# Substitutions in a nanobody against a bacterial thioesterase domain-containing protein

The target was a thioesterase domain-containing protein from bacteria.

Target sequence: MADDPTPDSPFPLASGTSLDQTLGIQYVEVSGDRVVATMPVGPRVHQPMGVLHGGASVVLAESVASVGATSAALPEKVAMGMEINANHLRSVREGLLRATATPLHNGRTTAVWEVRIEDERERLVCVSRVTLALVAADKR

Starting nanobody, numbered sequentially along the chain: QLQLVESGGGLVQAGGSMRLSCAASGSFANYWMGWHRQAPGKQRELVAAIFLDVKQYDDSVKGRFTISRDNTKNTVYLQMNSLKVEDTAVYYCARIETFGGGWVYWGQGTQVTVSS

Every structure and every effect on binding described here was computed, not measured in an experiment.

## 1. Positions 29, 51 and 52

The first variant combined A to Y at position 29, F to S at position 51 and L to W at position 52. In the starting design, which was the initial reference, A29 in CDR1 grazed target Q21. In CDR2, F51 lay against target Y27 and V67, and L52 against Y27.

With these substitutions included, the binder was predicted to fall far short of the reference, and they were dropped. No reliable pose emerged. Stripping a ring from one hydrophobic contact while enlarging its neighbour may have spoiled the fit, but no single substitution could be blamed.

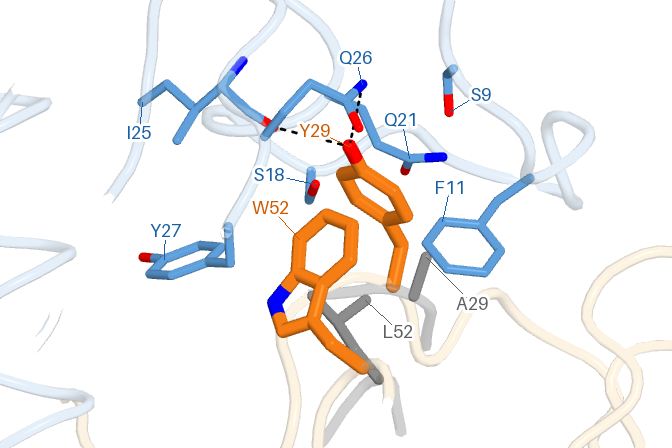
A to Y at position 29 and L to W at position 52 near target Q21 and Y27, with old side chains gray, new ones orange and target residues blue. Here and below, any dashes link polar atoms that lie close in one sampled model; the text goes by what most predictions agree on, which may be fewer bonds.

## 2. Position 32

W to F at position 32 shrank a CDR1 ring that rested on target T70, S71 and L74.

Predicted affinity declined, so the reference stood. F32 kept those partners and added target V67, but the pose shifted and binder N30 lost its contact with target D20. The smaller ring may have seated the binder differently, at a cost elsewhere.

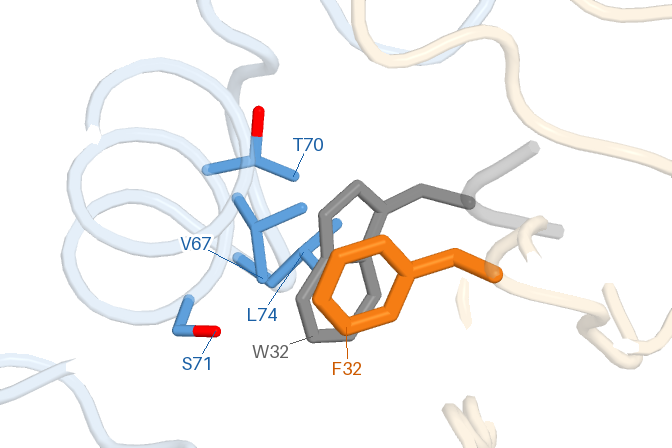
W to F at position 32 beside target V67, T70, S71 and L74.

## 3. Positions 32, 54 and 101

W to F at position 32 was joined by V to N at position 54 and G to P at position 101. W32 lay on target T70, S71 and L74, V54 in CDR2 touched target V30, and G101 in CDR3 skimmed target M80.

This variant was expected to bind more strongly and became the reference. F32 held the same partners, N54 kept target V30 while gaining a hydrogen bond to S71, and P101 only brushed target M80 and K139. In a shifted pose, binder Y31 gained a hydrogen bond to target S18 and binder L52 reached target V28 and E29, although binder N30 again left target D20.

Since F32 alone had fared worse, the gain presumably required N54, P101 or both. An amide can form a hydrogen bond where valine cannot, and proline can stiffen a loop, but their effects were not separated.

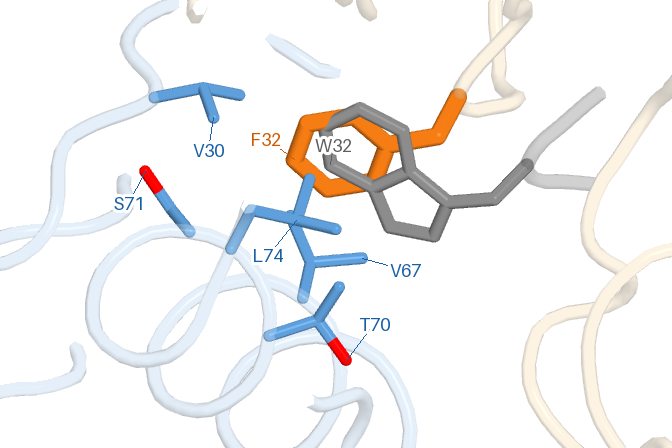
W to F at position 32 among target V30, V67, T70, S71 and L74.

## 4. Positions 31, 32 and 101

Next came Y to F at position 31, F to I at position 32 and P to L at position 101. Y31 hydrogen-bonded to target S18 and Q21, F32 covered target T70, S71 and L74, and P101 sat at the fringe of target M80 and K139.

When these were applied, modelled binding weakened sharply, and the reference was retained. The binder could not be placed with confidence. Branched isoleucine may have been a poor substitute for a flat ring, though the lost hydroxyl or proline could also have mattered.

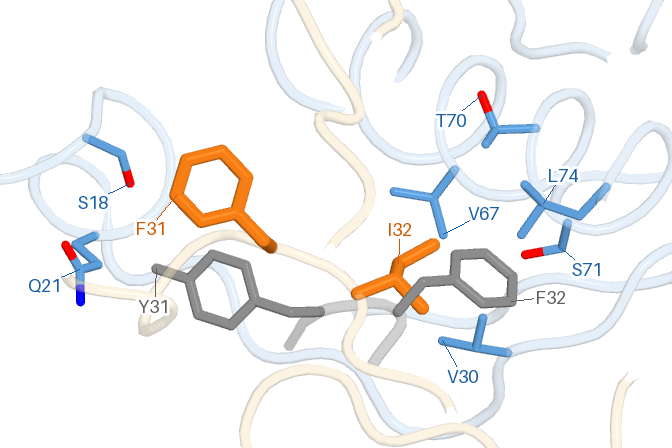
F to I at position 32 and Y to F at position 31, with target S18, Q21, T70, S71 and L74.

## 5. Position 56

Q to N at position 56 shortened a CDR2 side chain that touched target L74 and hydrogen-bonded to the backbone of target S71.

According to the model, this likely enhanced binding, and N56 was carried forward. It made the same contacts, so these did not explain the gain. One possibility is that a shorter amide gives up less freedom when held in place.

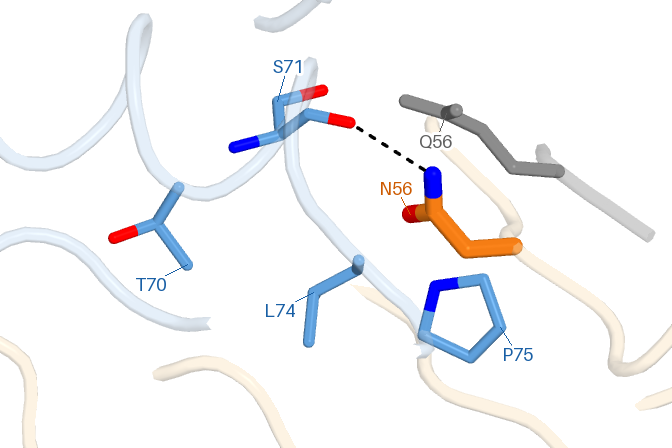
Q to N at position 56 next to target S71 and L74.

## 6. Position 96

I to L at position 96 reshaped a CDR3 residue that scarcely reached target L74 and V78.

With leucine in place, the binder was predicted to outbind the reference, which it replaced. L96 settled against target V78, and binder N30 gained a hydrogen bond to target Q26. Moving the branch point farther from the backbone probably let a side chain of the same size meet this hydrophobic spot more closely.

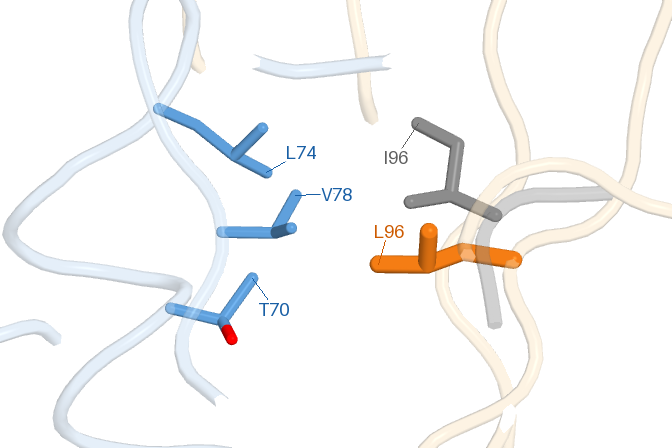
I to L at position 96 near target T70, L74 and V78.

## 7. Positions 32, 103 and 105

This variant carried F to T at position 32 and, in CDR3, W to N at position 103 and Y to T at position 105. F32 contacted target V67, T70, S71 and L74, while W103 grazed target L74 and A137. Y105 lay on target A14 and G16 and hydrogen-bonded to the latter's backbone.

Computed affinity dropped steeply, and the variant was set aside. It had no dependable pose. Small polar side chains probably could not cover the surface that the rings had, though the share of each substitution was unknown.

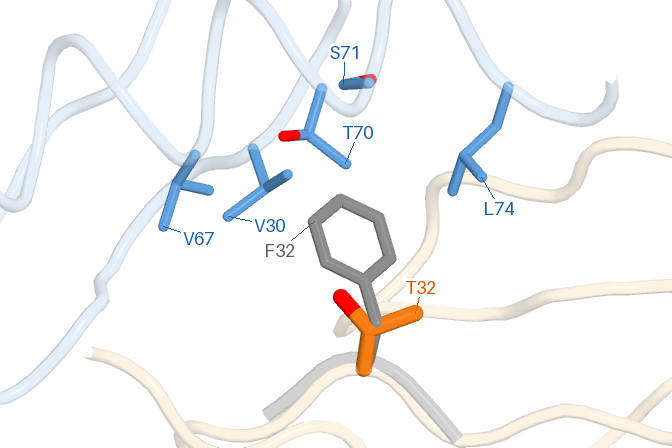
F to T at position 32, with the variant laid onto the earlier design's pose near target V67, T70, S71 and L74.

## 8. Positions 30, 52 and 58

The substitutions were N to S at position 30, L to I at position 52 and D to F at position 58. N30 in CDR1 hydrogen-bonded to target Q26 and the backbone of I25 and Y27, and also leaned on Y27. L52 ran along the target strand from Y27 to V30, while D58 in CDR2 brushed target P75.

The variant was expected to bind more weakly than the reference and was not kept. S30 and I52 each retained only a contact with target Y27. Binder Y31 gained packing with target S18, and binder W103 a hydrogen bond to the backbone of target A137. Serine's shorter reach and isoleucine's earlier branch may both have loosened the hold on the strand.

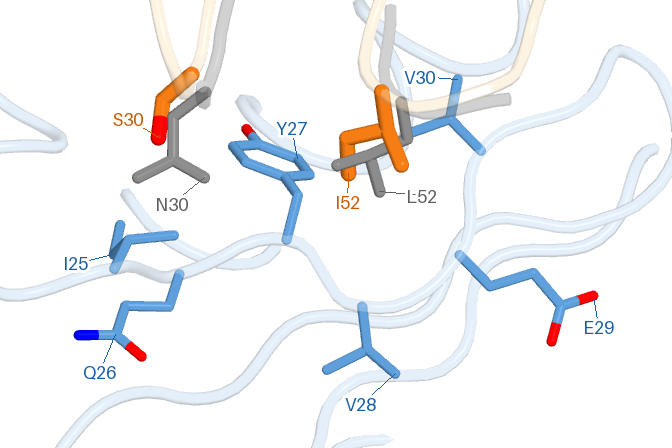
L to I at position 52 and N to S at position 30 along target I25 to V30.

## 9. Position 104

V to I at position 104 enlarged a CDR3 residue that had no lasting contact with the target.

When this was applied, predicted binding stayed about the same, and the reference kept V104. I104 found no steady partner either, so its extra carbon probably went unused.

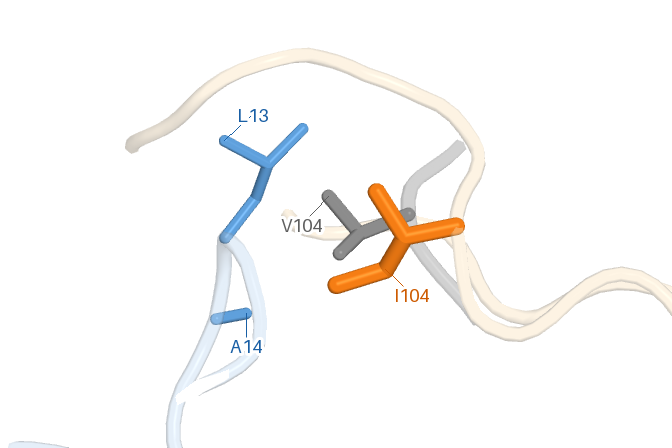
V to I at position 104, with target L13 and A14.

## 10. Position 31

Y to F at position 31, now on its own, removed the hydroxyl from a residue that hydrogen-bonded to target S18.

From what the model said, this likely had little effect on binding, and Y31 stayed. F31 rested against target S18 and Q21, while binder N30 lost its bond to the backbone of target I25. Ring packing may have offset the lost hydrogen bonds. The result also suggested that variant 4 had suffered mainly from its other substitutions.

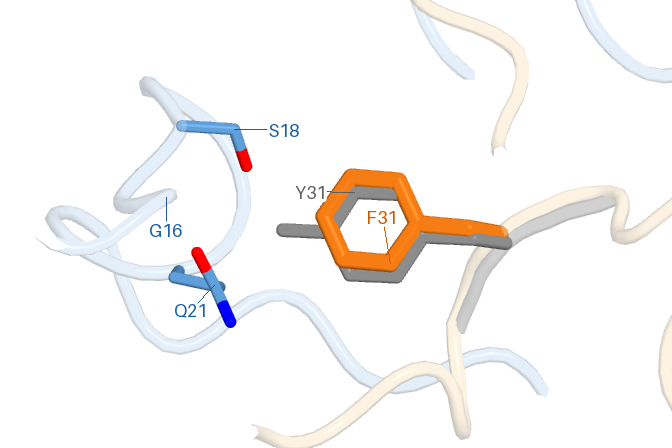
Y to F at position 31 beside target G16, S18 and Q21.

## 11. Position 51

F to T at position 51 replaced a ring nestled among target Y27, V30 and V67.

As long as it carried threonine there, the binder was predicted to underperform the reference by a wide margin, so F51 remained. Of those target residues T51 reached only V30, although binder Y31 gained packing with target S18. Threonine was probably too small to bridge the target's strand and helix as the ring had.

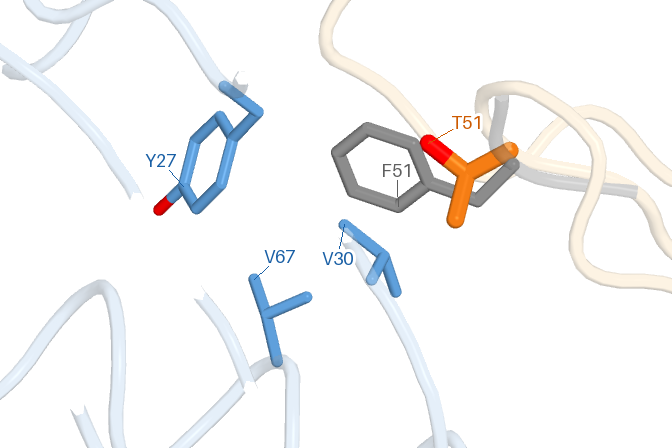
F to T at position 51 among target Y27, V30 and V67.

## 12. Position 58

D to V at position 58 removed a negative charge from a residue in glancing contact with target P75.

Predicted affinity showed no real departure from the reference, which stayed in place. V58 was just as marginal a contact, and binder W103 gained a hydrogen bond to the backbone of target A137. The position seemed too peripheral for this change in chemistry to matter.

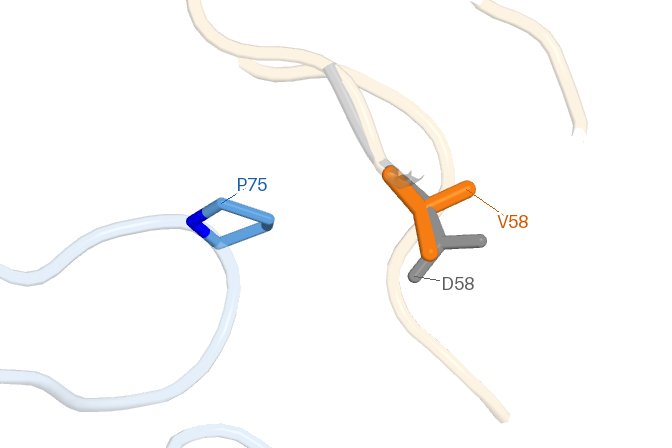
D to V at position 58 near target P75, with the old binder laid onto the new pose.

## 13. Position 104

V to L at position 104 lengthened the CDR3 valine that lacked a stable target partner.

This variant was expected to bind on par with the reference and was not adopted. L104 reached target L13, binder framework residue H36 hydrogen-bonded to target D138, and binder W103 bonded to the backbone of target A137. The added contacts did not account for the flat result, which showed that more contacts need not mean better predicted binding.

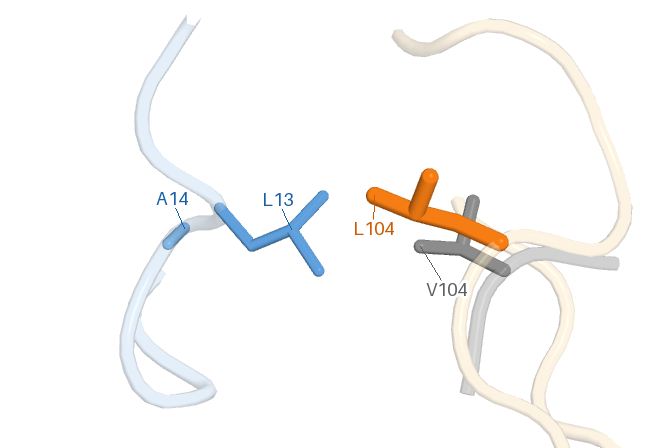
V to L at position 104 beside target L13 and A14.

## 14. Positions 55, 99 and 103

This variant combined K to T at position 55, F to G at position 99 and W to H at position 103. K55 in CDR2 had no steady partner, F99 in CDR3 lay against the target helix at E62 and S63, and W103 skimmed target L74 and A137.

When these were applied, modelled binding weakened, and the reference held. G99 only grazed target S66, and neither T55 nor H103 made lasting contact. The pose shifted, costing binder N30 its bond to target Q26 and binder L96 its contact with target V78. Loss of the F99 ring, with glycine's added flexibility, was a plausible cause but was not tested alone.

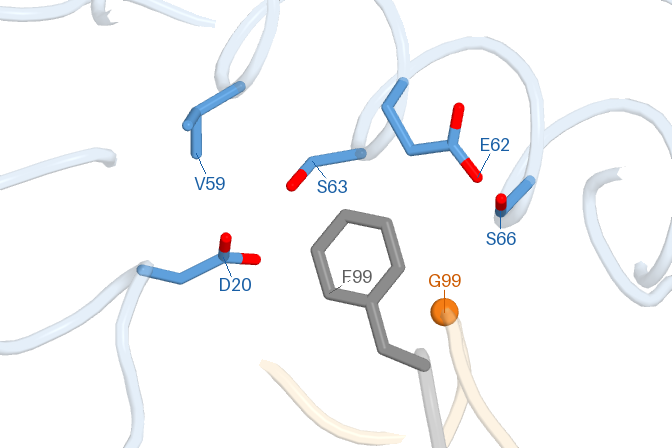
F to G at position 99 near target E62, S63 and S66.

## 15. Positions 30, 58 and 95

N to S at position 30 came with D to E at position 58 and R to K at position 95. N30 hydrogen-bonded along target I25, Q26 and Y27, whereas D58 brushed target P75 and R95 in CDR3 brushed target G16.

The model indicated that these likely diminished binding, and they were discarded. S30 lost the hydrogen bonds and hardly reached target Y27, E58 stayed marginal, and K95 had no steady contact. Binder N54 lost its bond to target S71, while binder W103 gained one to the backbone of target A137. As in variant 8, serine appeared too short to replace asparagine, though again other substitutions accompanied it.

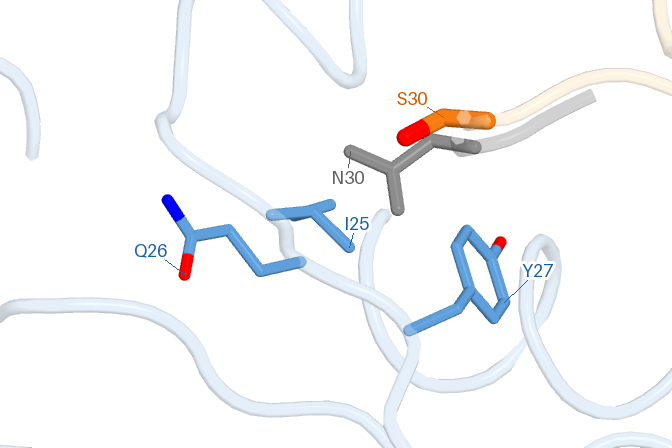
N to S at position 30 beside target I25, Q26 and Y27.

## 16. Position 51

F to R at position 51 put a long, charged side chain in place of the ring that contacted target Y27, V30 and V67.

With arginine included, the binder was predicted to trail the reference badly, and F51 was kept. R51 still touched target Y27 and V67 but not V30. The pose shifted, and binder N30 lost its hydrogen bonds to target I25, Q26 and Y27. Together with the serine and threonine variants, this suggested that the site needed hydrophobic bulk, which length alone could not supply.

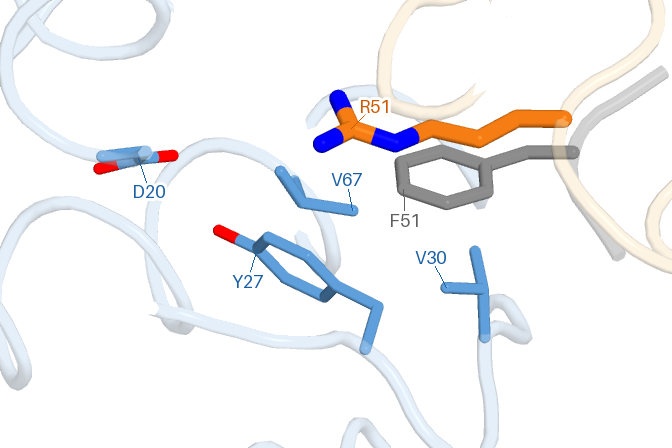
F to R at position 51, with target D20, Y27, V30 and V67.

## The best design and what this target wants

The best design was variant 6: QLQLVESGGGLVQAGGSMRLSCAASGSFANYFMGWHRQAPGKQRELVAAIFLDNKNYDDSVKGRFTISRDNTKNTVYLQMNSLKVEDTAVYYCARLETFGPGWVYWGQGTQVTVSS

It carried W to F at position 32, V to N at position 54, Q to N at position 56, I to L at position 96 and G to P at position 101. Its predicted binding was far better than that of the starting nanobody, and its interface was modelled with confidence.

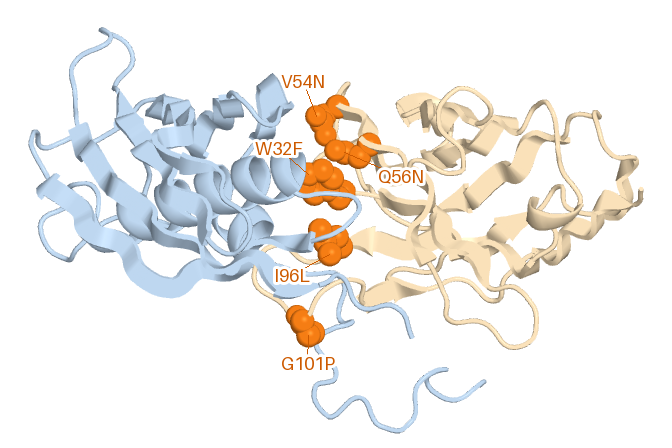
The whole final complex, with the target pale blue, the binder pale orange and the side chains that differ from the start as orange spheres.

The predictions favored an aromatic core, with binder F51 bridging target Y27, V30 and V67, and binder F32 covering target V67, T70, S71 and L74. The evidence was firmest for F51, while F32 came out ahead only alongside N54 and P101. Leucine was favored at binder position 96, against target V78, and less certainly at position 52, along the target strand.

Around that core, the predictions favored short amides: binder N30 bonding to target I25 through Y27, binder N54 to target S71, and binder N56 to the backbone of target S71 and L74. The binder's F99 and Y105 rings also seemed worth keeping, although they were changed only in combinations. Either tyrosine or phenylalanine served at position 31, and single substitutions at positions 58 and 104 made little difference.

Above all, the predictions argued against a small polar or charged residue at binder position 51. They also disfavored combinations that removed the ring at position 32, 99 or 105, or that shortened the asparagine at position 30.